# A nanobody against an AraC-type helix-turn-helix domain

The surface this nanobody covers is mostly helical, with hydrophobic patches and short loops set among polar and basic side chains. It belongs to a bacterial AraC-type helix-turn-helix domain-containing protein. None of these binders has been made or assayed, and all structures and binding effects are computed.

Target: MSASSFHKHFRAVTSLSPLQFQKQLRLIEARRLMLAAGNTASSAAFAVGYESVPQFTREYRRMFGLPPARDMEAAKEKVRAAA

Starting nanobody: QVQLVESGGGLVQPGGSLRLSCAASGSIFLVWRKGWYRQAPGKQRELVAHIYSTGYIKYADSVKGRFTISRDNAKNTVYLQMNSLKPEDTAVYYCNEQSLVGDGSGSDDDTGYNSWGQGTQVTVSS

Numbering is sequential along each chain, not by an antibody scheme. Substitutions are always in the binder, and each round builds on and is compared with the running best, initially the starting nanobody.

## CDR3 and target Arg62

Round 1 makes p.Val101Ile. The valine lies against target Lys23 and Gln24, and its backbone hydrogen-bonds to Gln20. Predicted binding is essentially unchanged, so the starting design stays. Isoleucine only grazes target Arg62, and the contacts do not explain why losing the others costs so little.

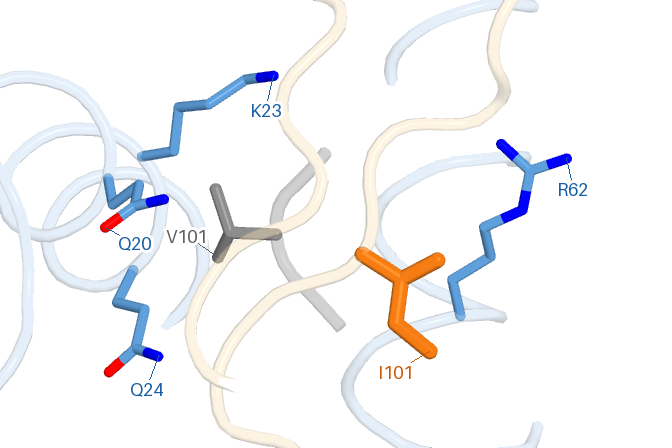
Position 101 with p.Val101Ile near target Gln20, Lys23, Gln24 and Arg62, showing the old side chain in gray, the new in orange and target residues in blue. The close-ups each come from a single predicted structure, whose polar contacts are dashed; a bond that most other predictions lack is treated as absent in the text.

Round 2 pairs p.Leu100Met with p.Ser107Pro. The leucine rests on target Arg62, while the serine has no stable contact. The result is a large predicted gain and becomes the running best. Methionine still meets Arg62, and proline makes no lasting contact. A flexible methionine may fit the arginine's aliphatic stem better, or proline may stiffen the loop; their effects cannot be separated.

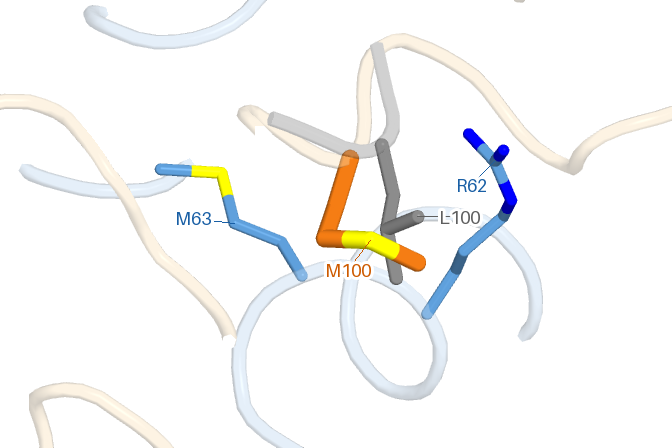
The p.Leu100Met substitution beside target Arg62 and Met63.

Round 3 applies p.Val101Ile to this new background, where valine touches target Gln20, Lys23 and Gln24 and hydrogen-bonds through its backbone to Arg62. The variant is expected to be a much weaker binder. Isoleucine keeps Gln20 and Gln24 but loses Lys23 and the hydrogen bond, and added hydrophobic contacts from binder Leu30 and Val31 apparently do not compensate. Its effect seems to depend on its surroundings.

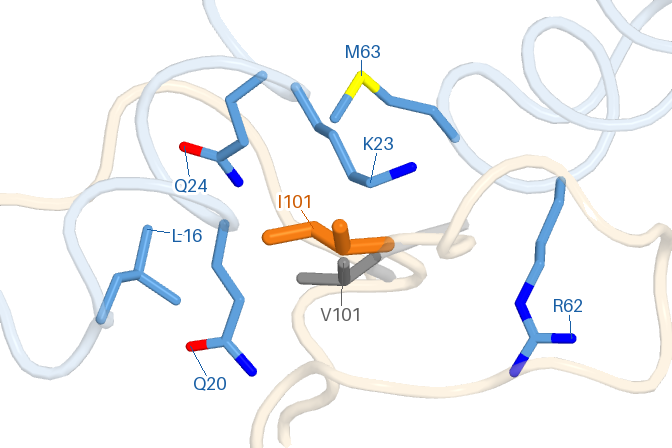
The p.Val101Ile substitution among target Leu16, Gln20, Lys23, Gln24, Arg62 and Met63.

In round 4, p.Gln98Glu replaces a glutamine that just reaches target Arg62. This is predicted to weaken binding greatly, although glutamate forms a salt bridge with that arginine. Stripping water from the new charge may cost more than the pairing returns.

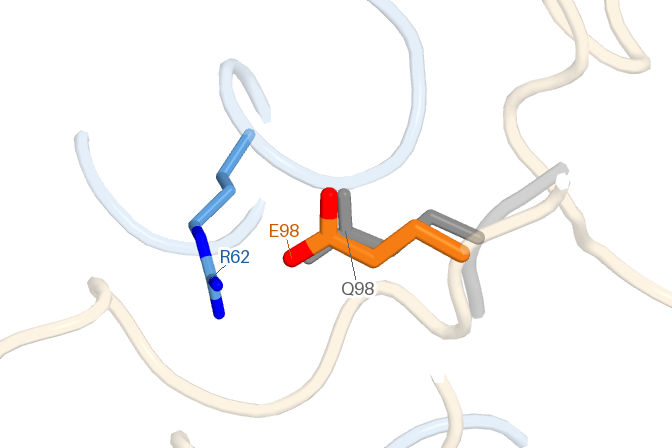
The p.Gln98Glu substitution next to target Arg62.

Round 5 introduces p.Gly102Pro where glycine brushes target Glu59 and Arg62. The substitution is expected to reduce affinity. Proline contacts target Lys23, Gln24, Leu27, Glu59 and Met63 and gains a backbone hydrogen bond to Arg62. However, the pose shifts, separating binder Met100 from Arg62 and breaking the hydrogen bond from binder Thr54 to target Phe64. The rigid ring probably wins local contact at the expense of the overall fit.

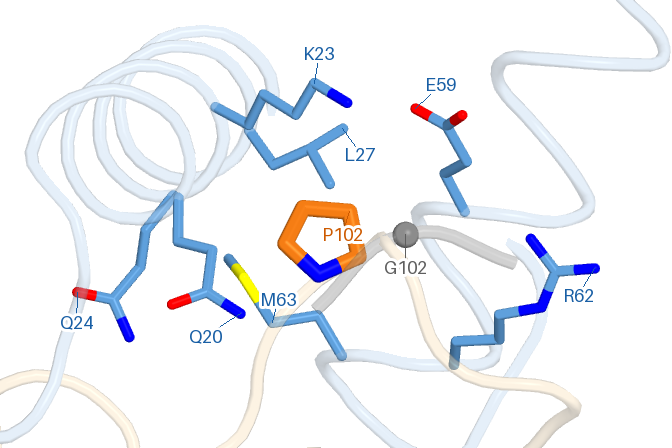
The p.Gly102Pro substitution with target Gln20, Lys23, Gln24, Leu27, Glu59, Arg62 and Met63.

Round 6 uses p.Val101Ala to shorten the residue that meets target Gln20, Lys23, Gln24 and Arg62. A large predicted loss follows. Alanine holds no stable contact, and binder Gly102 takes over the backbone bond to Arg62. A methyl group is probably too small for this site.

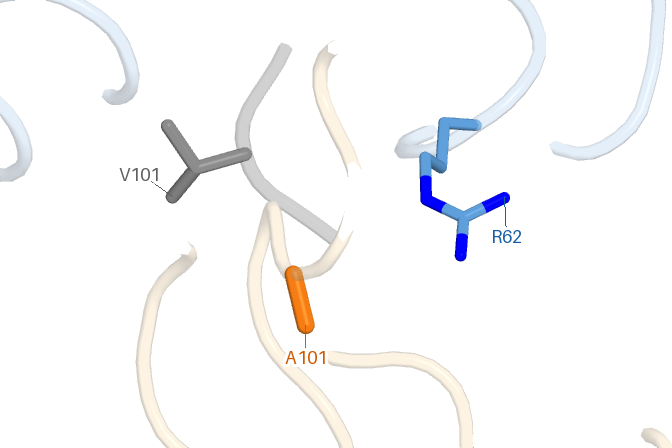
The p.Val101Ala substitution near target Arg62, with the old binder overlaid on the new pose.

## Charged surroundings of CDR2 and CDR3

Round 7 places p.Gly55Glu in CDR2, at a glycine in marginal contact with target Lys78. Binding is predicted to weaken sharply. Glutamate forms a salt bridge with the lysine, while contacts around binder Val101 rearrange. The turn may need backbone angles that suit glycine, which an exposed ion pair would not repay.

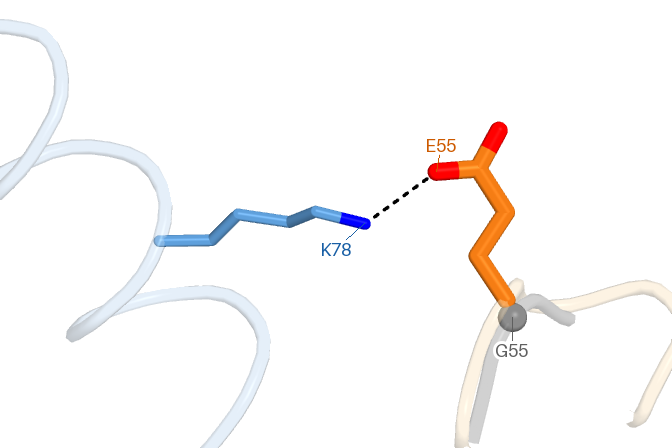
The p.Gly55Glu substitution beside target Lys78.

Round 8 combines p.Gly102Lys, p.Gly104Gln and p.Asp110Glu. All three original residues skim target Arg62, and Gly102 also skims Glu59. Together they are expected to reduce affinity greatly. Lysine lies against Arg62, glutamine grazes target Lys23 and Glu59, and glutamate finds no steady partner. Charge repulsion or lost glycine flexibility could be responsible, but no substitution is isolated.

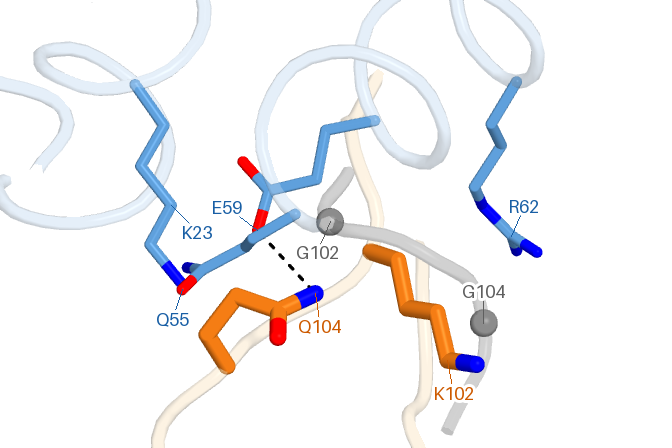
The p.Gly102Lys and p.Gly104Gln substitutions near target Lys23, Gln55, Glu59 and Arg62.

## Around target Thr14 and Ser15

Round 9 makes p.Tyr113His in CDR3, where tyrosine leans on target Ser15. The variant is expected to be a stronger binder and becomes the running best. Histidine keeps that contact and adds a backbone-to-backbone hydrogen bond with Ser15, while binder Asp109 gains a salt bridge to target Arg62. The smaller ring may let the backbones approach more closely.

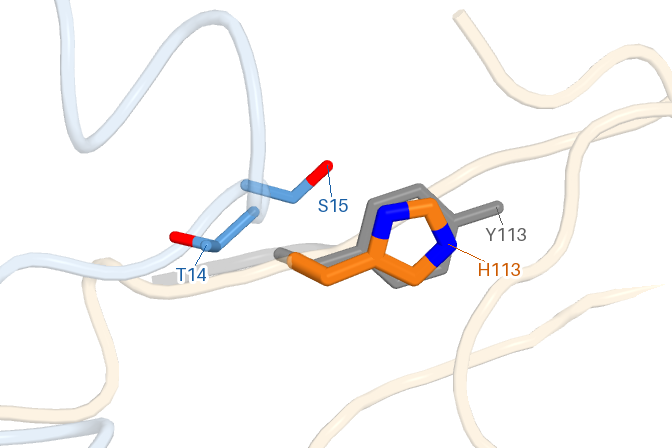
The p.Tyr113His substitution beside target Thr14 and Ser15.

Round 10 brings p.Phe29Leu to CDR1, replacing a ring that sits against target Phe21. The predicted loss is large. Leucine only brushes target Val13 and Thr14, and the pose shifts: binder Val31 leaves target Gln24, Ile28 and Met63, and binder Lys58 approaches the like-charged target Arg61. The aromatic pairing probably helps position the nanobody.

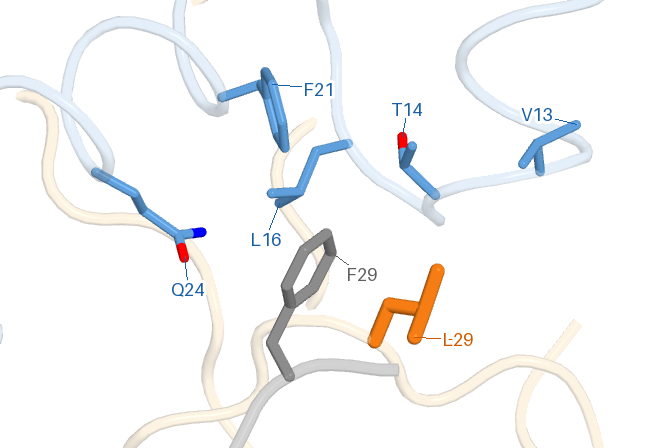
The p.Phe29Leu substitution among target Val13, Thr14, Leu16, Phe21 and Gln24.

## The Gly65–Leu66 loop and the central helices

Round 11 joins p.Tyr56Lys with p.Thr111Gln. The tyrosine covers target Gly65 and Leu66, and the threonine hydrogen-bonds to target Gln20 and, through its backbone, Arg11. Expected affinity stays about level, and neither is kept. Lysine preserves the loop contacts, suggesting that a ring is unnecessary there. Glutamine loses the hydrogen bonds, perhaps offset by a new salt bridge from binder Asp110 to Arg11.

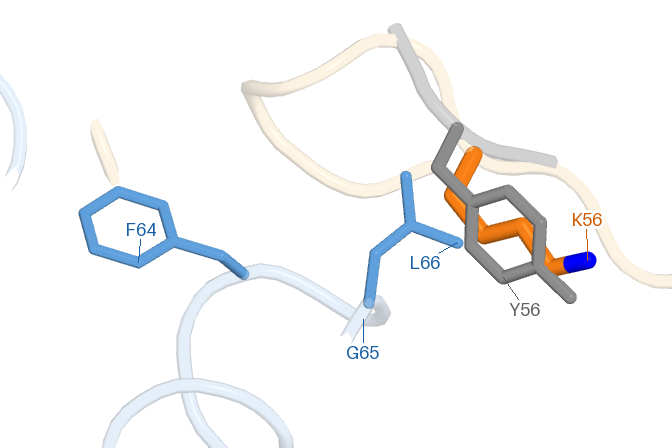
The p.Tyr56Lys substitution beside target Phe64, Gly65 and Leu66.

In round 12, p.Gly104Ser alters a glycine at the fringe of target Lys23. The variant is expected to be a far weaker binder. Serine makes only glancing contact with target Lys23, Gln55 and Glu59, which does not explain the loss. CDR3 may need glycine's backbone freedom here.

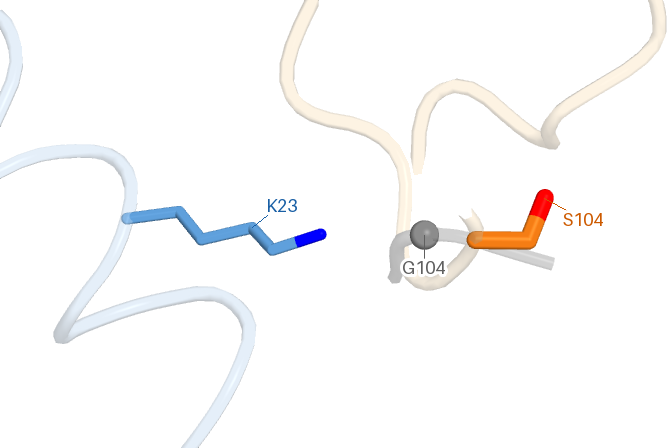
The p.Gly104Ser substitution near target Lys23.

Round 13 combines p.Thr54Ser, p.Tyr56Glu and p.Val101Ile. Threonine touches target Arg31 and Phe64 and hydrogen-bonds to the Phe64 backbone and to Lys78. Tyrosine covers target Gly65 and Leu66, and valine now touches only Gln20. The set is predicted to strengthen binding and becomes the running best.

Serine gives up Arg31 but keeps both hydrogen bonds, and glutamate retains the loop contacts. Isoleucine reaches target Leu16, Gln20 and Lys23, with a backbone bond to Arg62. Elsewhere, binder Val31 meets target Phe64 and binder Asp103 engages target Gln55 and Arg58, while the Asp109 salt bridge disappears. CDR3 may be better seated, but given rounds 1 and 3, isoleucine cannot take the credit alone.

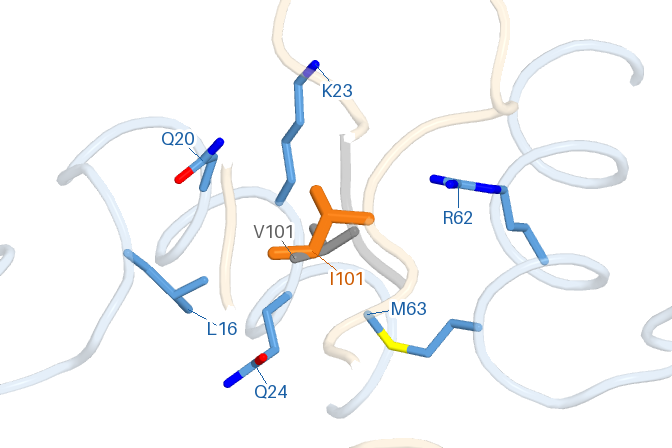
The p.Val101Ile substitution with target Leu16, Gln20, Lys23, Gln24, Arg62 and Met63.

## CDR1 patches and neighbouring CDR3 sites

Round 14 pairs p.Val31Pro with p.Gly102Asn. Valine nestles among target Gln24, Ile28, Met63 and Phe64, while glycine lightly touches Arg58, Glu59 and Arg62. A large predicted loss results, with no reliable placement of the binder. Proline may distort CDR1, or asparagine may hinder CDR3.

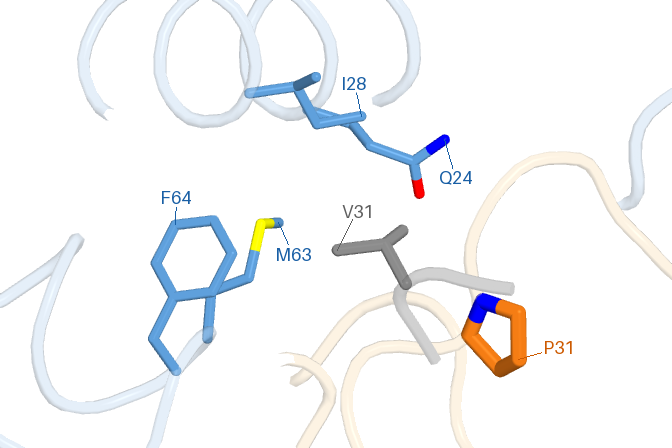
The p.Val31Pro substitution near target Gln24, Ile28, Met63 and Phe64, with the variant overlaid on the earlier pose.

Round 15 groups p.Phe29Leu, p.Ser53Thr and p.Asp109Arg. Phenylalanine contacts target Thr14 and Phe21, serine grazes Phe64, and aspartate grazes Lys23 and Arg62. These are predicted to weaken binding greatly, and the binding mode is too uncertain to read contacts from. Leucine was already unfavorable alone, and an arginine near basic target residues could add repulsion.

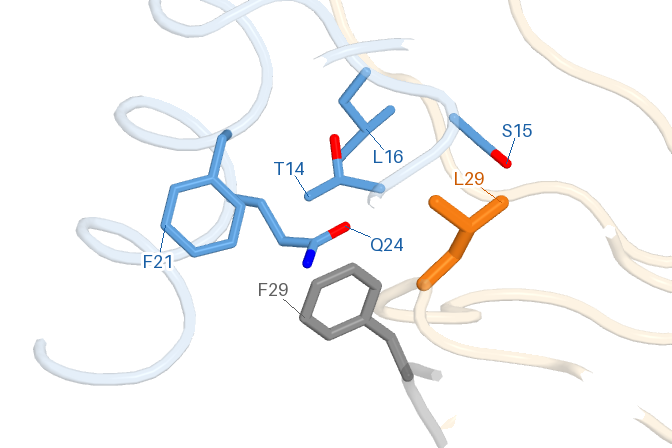
The p.Phe29Leu substitution near target Thr14, Ser15, Leu16, Phe21 and Gln24, with the variant overlaid on the earlier pose.

Round 16 makes p.Ile101Tyr and p.Gly104Tyr. Isoleucine touches target Leu16, Gln20 and Lys23 and bonds to Arg62, which the glycine just reaches. The pair is expected to reduce affinity substantially. Tyr101 loses Leu16 and the backbone bond, Tyr104 only skims target Arg58 and Arg62, and binder Asp103 leaves its partners. Either ring may be too bulky for the loop's fit.

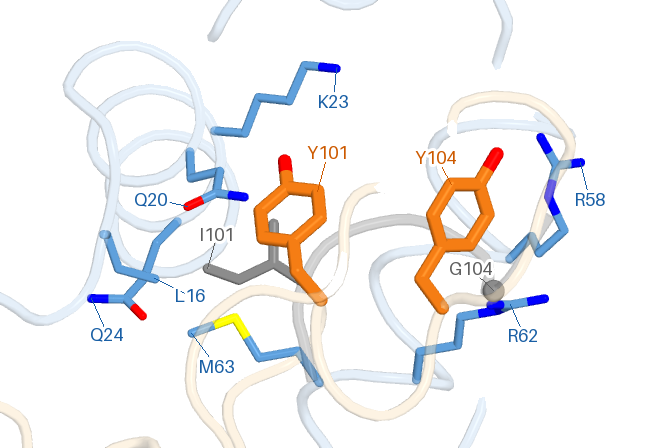
The p.Ile101Tyr and p.Gly104Tyr substitutions with target Leu16, Gln20, Lys23, Gln24, Arg58, Arg62 and Met63.

## What this surface asks of a binder

The best design overall comes from round 13 and carries p.Thr54Ser, p.Tyr56Glu, p.Leu100Met, p.Val101Ile, p.Ser107Pro and p.Tyr113His. It has a confidently modelled interface and is expected to be a much stronger binder than the starting nanobody.

Final nanobody: QVQLVESGGGLVQPGGSLRLSCAASGSIFLVWRKGWYRQAPGKQRELVAHIYSSGEIKYADSVKGRFTISRDNAKNTVYLQMNSLKPEDTAVYYCNEQSMIGDGSGPDDDTGHNSWGQGTQVTVSS

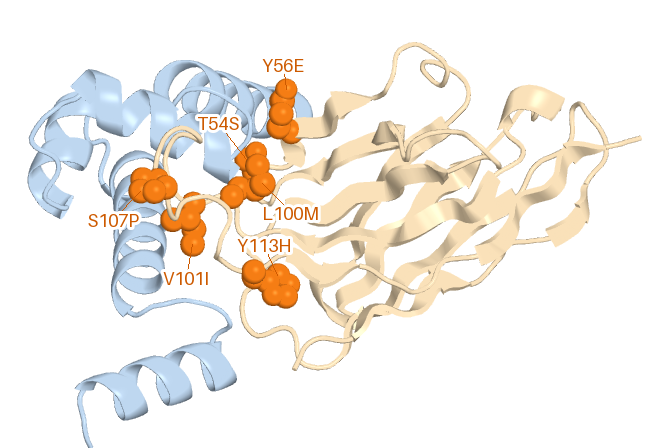
The whole final complex, with the target pale blue, the binder pale orange and side chains that differ from the start as orange spheres.

In CDR1, the predictions favor aromatic Phe29 against target Phe21, compact hydrophobic Val31 at the Ile28–Met63–Phe64 patch, and Trp32 hydrogen-bonded to Gln24. In CDR2, Tyr52 covers target Met63 to Gly65, and a small hydroxyl side chain at 54 bonds to the Phe64 backbone. Position 56 appears tolerant of varied side chains.

In CDR3, they favor Met100 on target Arg62 together with Pro107, a branched aliphatic residue at 101 whose best size depends on context, and His113 beside target Ser15. Binder Asp103 and Asp110 pair with target Arg58 and Arg62, and Thr111 hydrogen-bonds to Arg11 and Gln20.

The predictions argue against replacing binder glycines 55, 102 and 104, removing the ring at 29, or shrinking 101 to alanine. They also discourage adding an acid merely because a basic residue is near: Glu55 and Glu98 each form a salt bridge, yet each brings a large predicted loss.